The target was a hemerythrin-like domain-containing protein from Bdellovibrionales, or possibly one domain of it: MAENFLKWDPNLYGVNIATMDAEHKQLVEYMNQLHTNVENKASKAILQKSLTDLFNYTLKHFKDEEELFKKIPNYSFKNAHVKIHEDLIAKLKTYAATFEKTGTFPPDFFVFLKVWLTAHIAGIDMKYSNALYNKAA

The starting design was an 82-residue minibinder: QSAEEIARRLLRLARNLPSEFQQAIEVAVDMFRLIIANPGNDSEYWRRAKRRLRHLIDLLIENIDDEEVREVLREMLRLVFQ

In silico complex, binder last:
Amino acid sequence: MAENFLKWDPNLYGVNIATMDAEHKQLVEYMNQLHTNVENKASKAILQKSLTDLFNYTLKHFKDEEELFKKIPNYSFKNAHVKIHEDLIAKLKTYAATFEKTGTFPPDFFVFLKVWLTAHIAGIDMKYSNALYNKAA
Amino acid sequence: QSAEEIARRLLRLARNLPSEFQQAIEVAVDMFRLIIANPGNDSEYWRRAKRRLRHLIDLLIENIDDEEVREVLREMLRLVFQ
């Protein structure tokens, strides 16, 4: 197997919540699919579908996380976490508009995805896991 | 230099970086501060927290084109894994 753009590793990205771990893994798979299609020089239509699939899944995932936040007593970072989700969606829309205009993804797009995913899942998402299990109280 | 001095310097330097690197550095600083506040804790939870921080820092060092930022990130690792 060739080294993927992102490799799911529960020790690095797991948040000890099975449904969220499954969704994070699926998000990684959508990111890898888009990256693979770019490397294979897929058509603009295929790239657009891959981007749309990633975007729609990101929206679904954030909604699922934000519903989970409502069920975690004492999750003090909730409002900040929602804002972080909104900022990412805005950034993804900017990249999507650039892709629609140019037909390509700039090199920094995939650096952005890798850096964002790692920081968000390994760092920020652990905050709600810690609040659920009373690790950071 | 103290852990808090390193954290503040990194946040200051990050202001000149693209927003995704700035956000990731803020996350790294948050993780670092939590780890340093729990000295001598050898539980699997804290060992995993250190590995996650290393992974994020290694990714940042690999992708940030600013040697001063990279040097401060390396110092952060030295304090965590000393």
């Amino acid at each position: 197997m060739a080294e993927n753009f992102l490799k799911w590793d529960p020790n690095l990205y797991g948040v000890n919540i099975a449904t969220m771990d499954a969704e994070h893994k699926q998000l990684v798979e959508y990111m890898n699919q888009l990256h693979t299609n770019v490397e294979n020089k897929a058509s603009k239509a295929i790239l657009q579908k891959s981007l749309t699939d990633l975007f729609n899944y990101t929206l679904k995932h954030f909604k699922d996380e934000e519903e989970l936040f409502k069920k975690i007593p004492n999750y003090s970072f909730k409002n900040a976490h929602v804002k972080i989700h909104e900022d990412l969606i805005a950034k993804l829309k900017t990249y999507a508009a650039t892709f629609e205009k140019t037909g390509t993804f700039p090199p920094d797009f995939f650096v952005f995805l890798k850096v964002w995913l790692t920081a968000h899942i390994a760092g920020i998402d652990m905050k709600y896991s810690n609040a659920l299990y009373n690790k950071a109280a | 230099q103290s852990a808090e001095e390193i954290a503040r310097r990194l946040l200051r330097l990050a202001r000149n970086l693209p927003s995704e690197f700035q956000q990731a550095i803020e996350v790294a600083v948050d993780m670092f501060r939590l780890i340093i506040a729990n000295p001598g804790n050898d539980s699997e939870y804290w060992r995993r927290a250190k590995r996650r921080l290393r992974h994020l820092i290694d990714l940042l060092i690999e992708n940030i084109d600013d040697e001063e930022v990279r040097e401060v990130l390396r110092e952060m690792l030295r304090l965590v894994f000393q």

The site was mostly helical, centred on the target's stretch from V111 to N130 and flanked by P10 to N16 and by I84 and K91. The binder met it with its second and third helices. Every structure and outcome here is a computed prediction, with no experimental check.

A script chose the replacements, and each mutant was built on and compared with the reference, the best design up to that point.

The first mutant combined Q23W, V27Y and R52Y, and predicted affinity decreased sharply. Originally, Q23 grazed target I84 and W116, V27 rested on target A119, G123 and I124, and R52 hydrogen-bonded to the backbone of target N11, L12 and G14 while lying against L12 and M126. The mutant could not be placed reliably, so crowding by the new rings is only a guess.

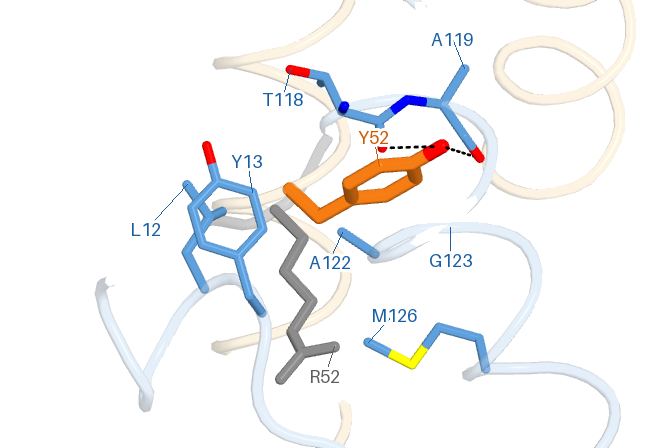
R52Y is shown with the old side chain in gray, the new in orange, and target residues including L12, A122 and M126 in blue. Dashes in these pictures mark polar contacts in a single prediction; the description keeps to bonds found in a majority of the models.

With A24V and R52P, computed binding also went far down. A24 had lightly touched target V115 and A119, and the new arrangement was uncertain. Proline cannot donate arginine's hydrogen bonds and tends to disrupt helices, which may have contributed.

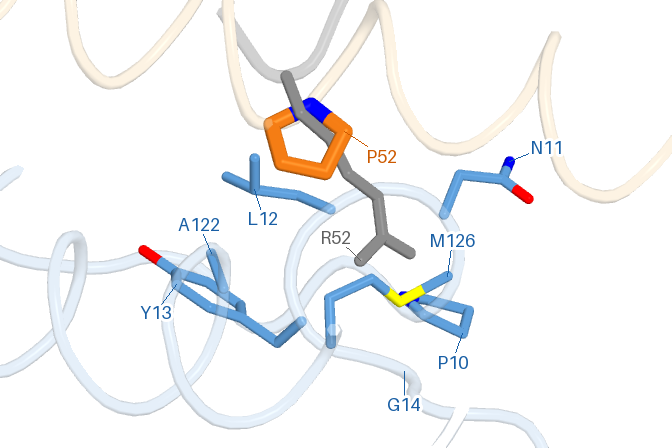
R52P appears beside target P10 to G14, A122 and M126.

E20A with R52S was expected to give a much weaker binder. On helix 2, A20 still touched target F112 but lacked glutamate's salt bridge to K91. On helix 3, S52 bonded to the target's L12 backbone and touched A122, but no longer reached G14 or M126. Binder R48 picked those up, evidently without making good the losses.

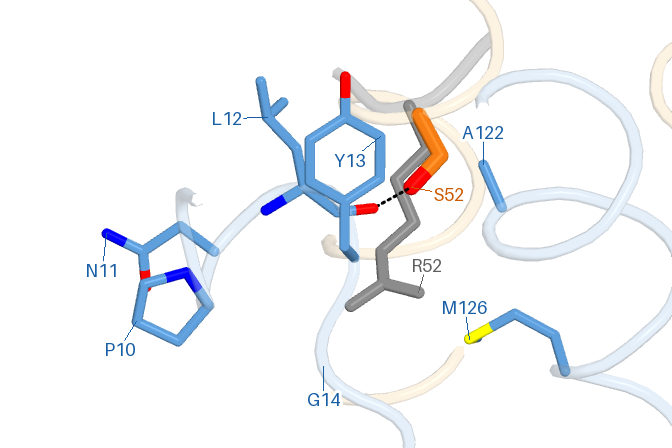
R52S is drawn with target N11, L12, G14, A122 and M126.

Q23R, R51K and L59M together left predicted affinity about unchanged. R23 lay against target I84 and formed a salt bridge with D87, and K51 settled closer against target L12. M59 kept leucine's contacts with target V115 and T118 but lost K114. Gains and losses may have cancelled, and the starting design remained the reference.

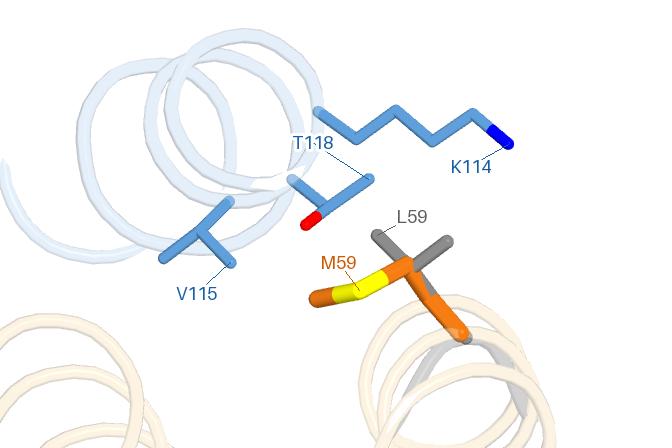
L59M is shown with target K114, V115 and T118.

The mutant carrying Q23F and L34E was expected to be a stronger binder. Where glutamine had only skimmed the surface, F23 nestled against target I84, W116, A119, H120 and I124, a largely nonpolar patch well suited to a phenyl ring. Position 34 had no lasting target contact before or after, so F23 was the likelier cause, although it was not tested alone. Both replacements were carried into the new reference.

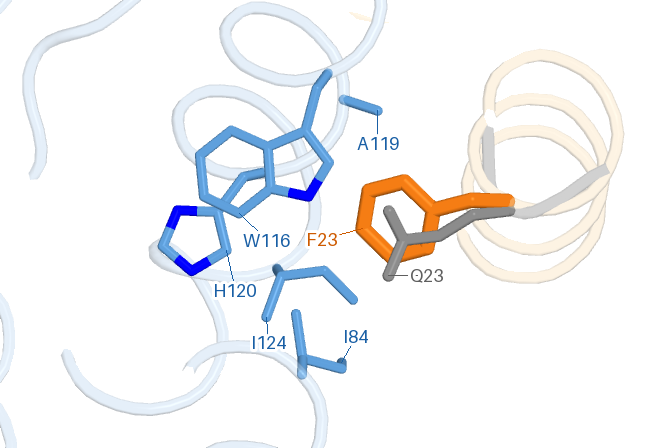
Q23F is drawn among target I84, W116, A119, H120 and I124.

R51L, E67P and E71R were predicted to be harmless, but earned no place in the reference. Leucine at 51 brushed target L12 just as arginine had, and positions 67 and 71, on helix 4, stayed clear of the target. Little at the interface had changed.

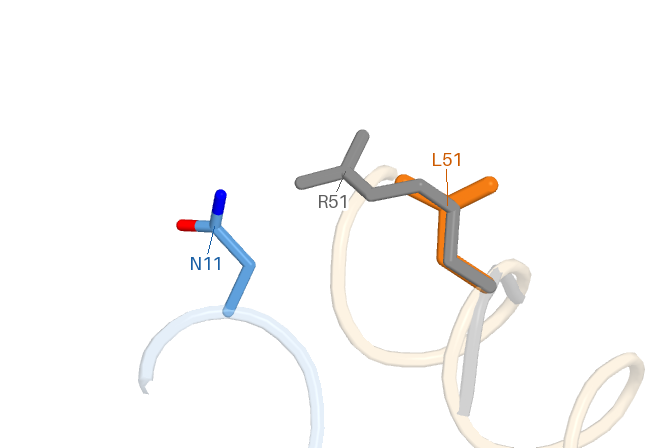
R51L appears next to target N11.

F23V, R52Y and L59Q were predicted to destabilize the complex severely. They removed the ring at 23, the arginine that bonded to the target's backbone, and the leucine covering target K114, V115 and T118. No dependable binding arrangement emerged, so the damage could not be apportioned.

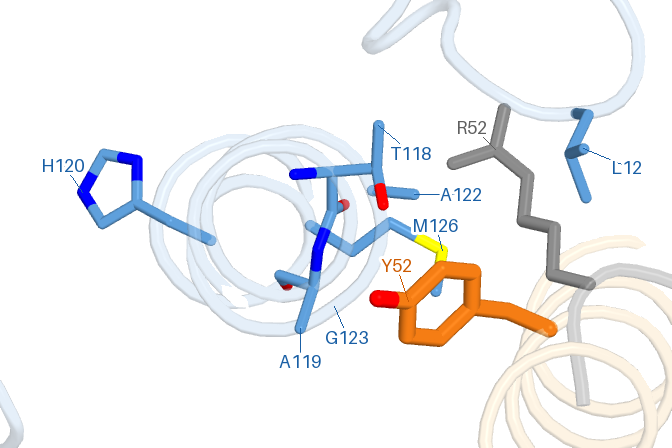
R52Y is shown with target residues including L12, A119, A122 and M126.

Computed binding dropped steeply with E20G, F23I and M31S, all on helix 2. E20 had lain against target F112 and V115, which glycine scarcely reached. I23 only grazed target W116 and I124, and S31 gave up methionine's contact with target G123. The smaller side chains probably left this face of the helix poorly filled.

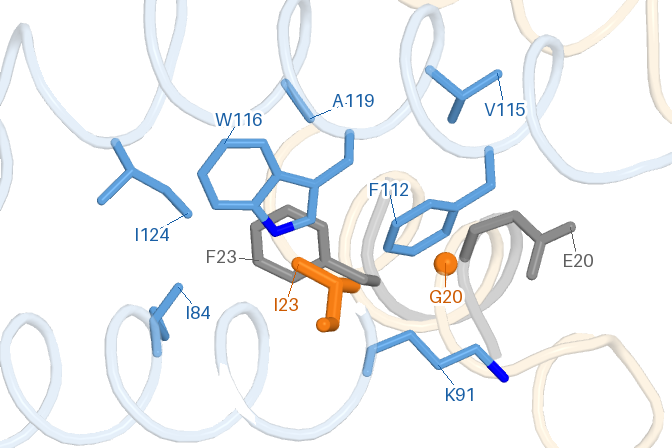
F23I and E20G are drawn with target I84, F112, V115, W116 and I124.

For E20D with L60T, predicted affinity decreased. In this reference, E20 sat near the like-charged target D108 and no longer paired with K91. D20 restored that salt bridge and still touched F112, but lost V115, and T60 lost leucine's faint contact with that same valine. Covering this nonpolar spot may have mattered more than pairing charges.

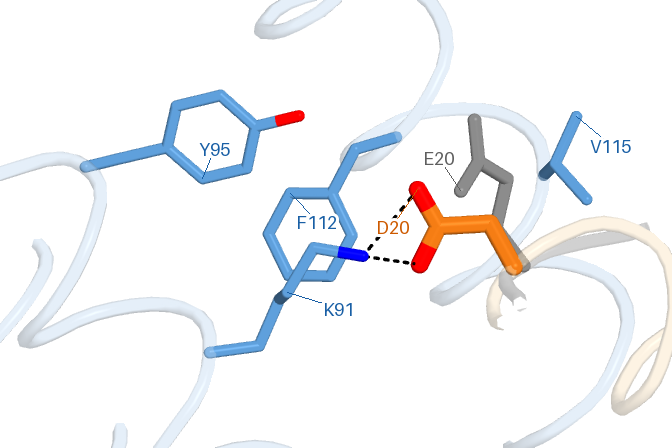
E20D is shown with target K91, Y95, F112 and V115.

E20D paired with F23L was likewise predicted to be harmful. D20 formed a salt bridge with target K91 and a hydrogen bond with Y95, but sat near D108 and again missed V115. L23 retained only target I84 from phenylalanine's broad patch. Once more, added polar contacts apparently failed to offset lost packing.

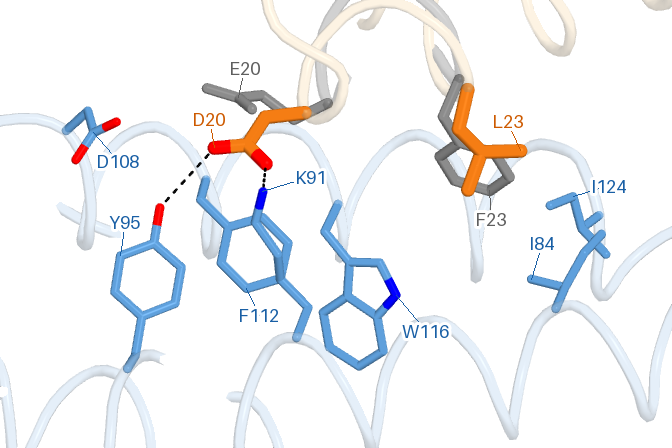
E20D and F23L appear with target I84, K91, Y95, D108, F112 and W116.

With R48Q and L56M, both on helix 3, computed binding held roughly steady. R48 had hydrogen-bonded to the backbone of target P10 and G14, whereas glutamine merely brushed P10 and N11. M56 stayed on target A119 but left T118. These contacts seemed dispensable here, and the reference stood.

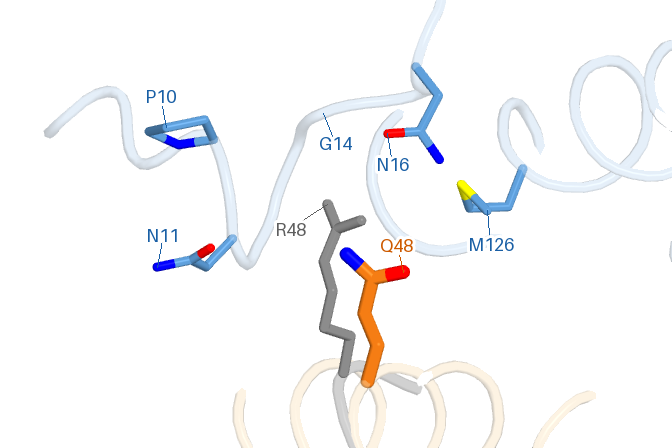
R48Q is drawn beside target P10, N11, G14, N16 and M126.

The combination of V27F, R52S and L59D was expected to be a far weaker binder. Its position on the target was unresolved, leaving only chemistry to go on. Phenylalanine may have been too bulky where valine met target A119 and G123, serine was short for arginine's backbone bonds, and aspartate put a charge where leucine had covered target V115.

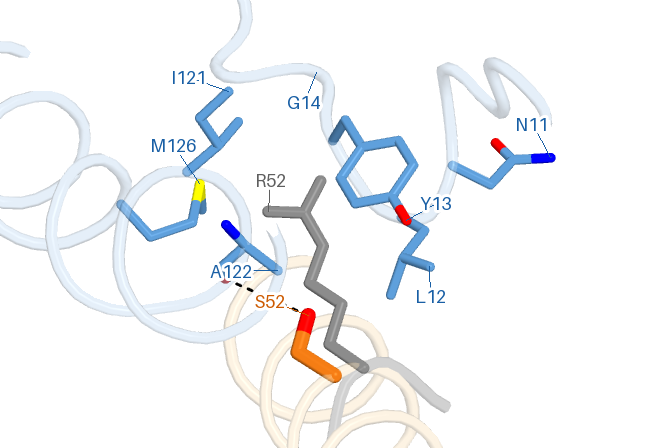
R52S is shown with target N11 to G14, I121, A122 and M126.

R51V with L56Y was predicted to be neutral and was not retained. V51 grazed target N11 instead of L12. Y56 kept leucine's contacts with target T118 and A119 and also reached L12, while binder H55 shifted from target Y13 to a hydrogen bond with D9. There seemed to be room for a ring at 56, but no clear reward.

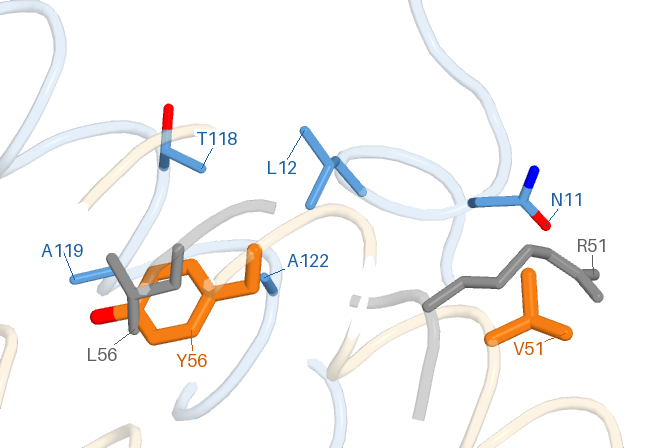
L56Y and R51V are drawn with target N11, L12, T118, A119 and A122.

L56N, L59F and L60F sent computed binding far down. N56 held on to target T118 but lost A119, F59 touched the same target residues as leucine had, and F60 lost the slight contact with target V115. Across the binder, F23 came away from target W116 and H120. A polar residue at 56 and extra bulk nearby may have altered how the helices sat.

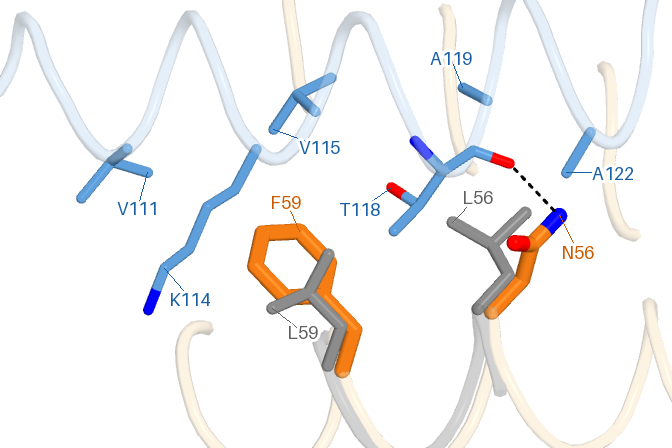
L59F and L56N appear with target V111, K114, V115, T118, A119 and A122.

A24Y with N63L was predicted to be very harmful. Unlike the small alanine, Y24 pressed against target V115, W116 and A119, and L63 added V115 to asparagine's contact with target V111. However, binder S19, E20 and F21 lost their respective contacts with target K91, F112 and V111. The tyrosine may have wedged the start of helix 2 away, so that local gains cost more elsewhere.

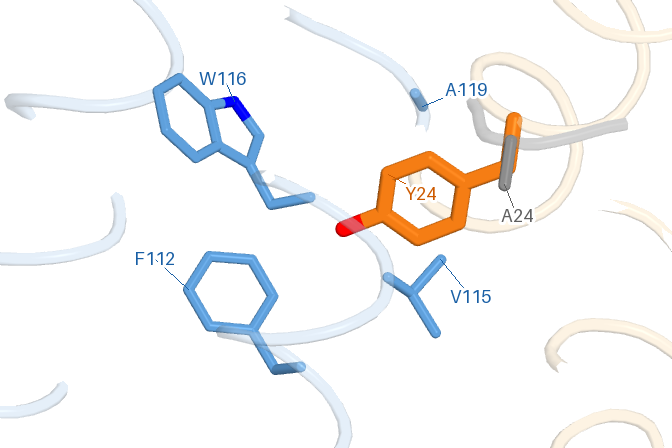
A24Y is shown with target F112, V115, W116 and A119.

Predicted affinity barely moved with R48N and R51K, and the reference was kept. N48 hydrogen-bonded to the target's backbone at N11 rather than P10 and G14, while K51, like arginine, just touched target L12. Both positions again looked tolerant.

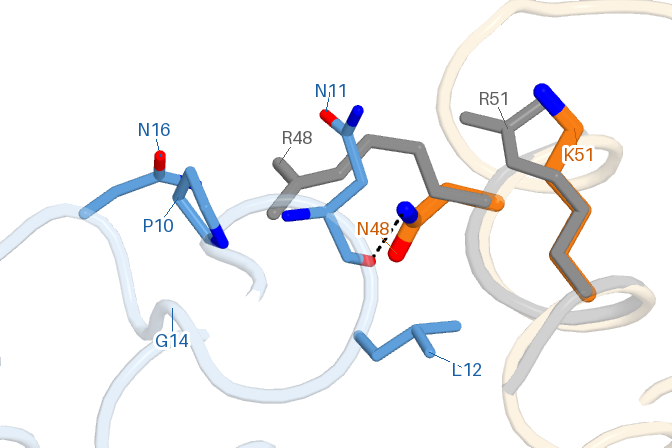
R48N and R51K are drawn with target P10, N11, L12, G14 and N16.

L10A, E20Y and R52H together were predicted to stabilize the complex. Position 10, on helix 1, had no lasting target contact in either form. Y20 exchanged an unfavorable charge near target D108 for a hydrogen bond to it, and spread over V111 as well as F112 and V115. H52 gave up the bonds to the target's N11 and L12 backbone, but kept G14 and added A122, while fitting against L12, Y13, A122 and M126. Both new rings plausibly helped by combining packing with hydrogen bonding, though neither was isolated. All three replacements were kept.

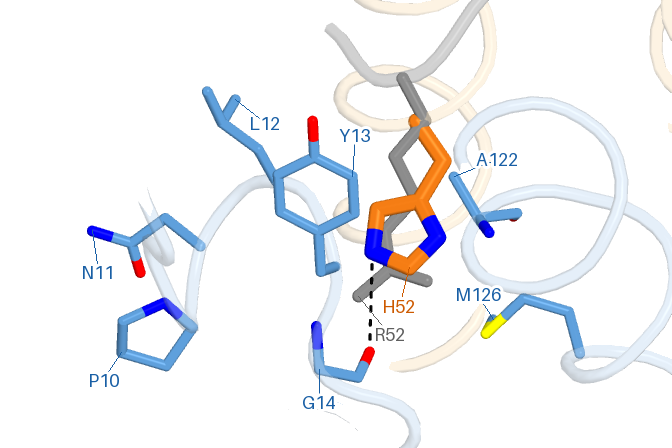
R52H is shown with target P10 to G14, A122 and M126.

That mutant was the best overall. With L10A, E20Y, Q23F, L34E and R52H, it had a confidently modelled interface and was expected to be a much stronger binder than the start.

Its sequence was: QSAEEIARRALRLARNLPSYFQFAIEVAVDMFREIIANPGNDSEYWRRAKRHLRHLIDLLIENIDDEEVREVLREMLRLVFQ

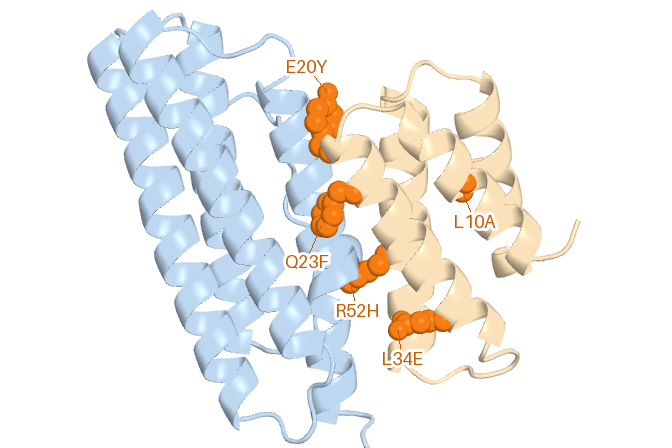
The whole final complex has the target in pale blue, the binder in pale orange, and side chains that differ from the start as orange spheres.

So what did this target want? Bearing in mind that replacements always came in groups, the predictions favored broad nonpolar coverage from helix 2. That meant tyrosine at 20, covering target V111, F112 and V115 while bonding to D108, and phenylalanine at 23 against target I84, W116 and A119. Binder F21 and M31 added packing, A24 and V27 stayed small beside target A119, and D30 and E34 paired with target K127.

On helix 3, the predictions favored histidine or arginine at 52, each able to bond to the target's G14 backbone while packing against L12 and M126. Beside it, H55 engaged target Y13. Leucine, methionine or tyrosine served at 56, and leucine or methionine at 59, near target A119, T118 and V115. Positions 48, 51, 67 and 71 were permissive.

The predictions argued against shortening 20, putting aliphatic residues or tryptophan at 23, placing rings at 24 or 27, and using serine, proline or tyrosine at 52. They also disfavored asparagine at 56 and polar residues or phenylalanine at 59. An added salt bridge or contact was a poor bargain when the surrounding packing was lost.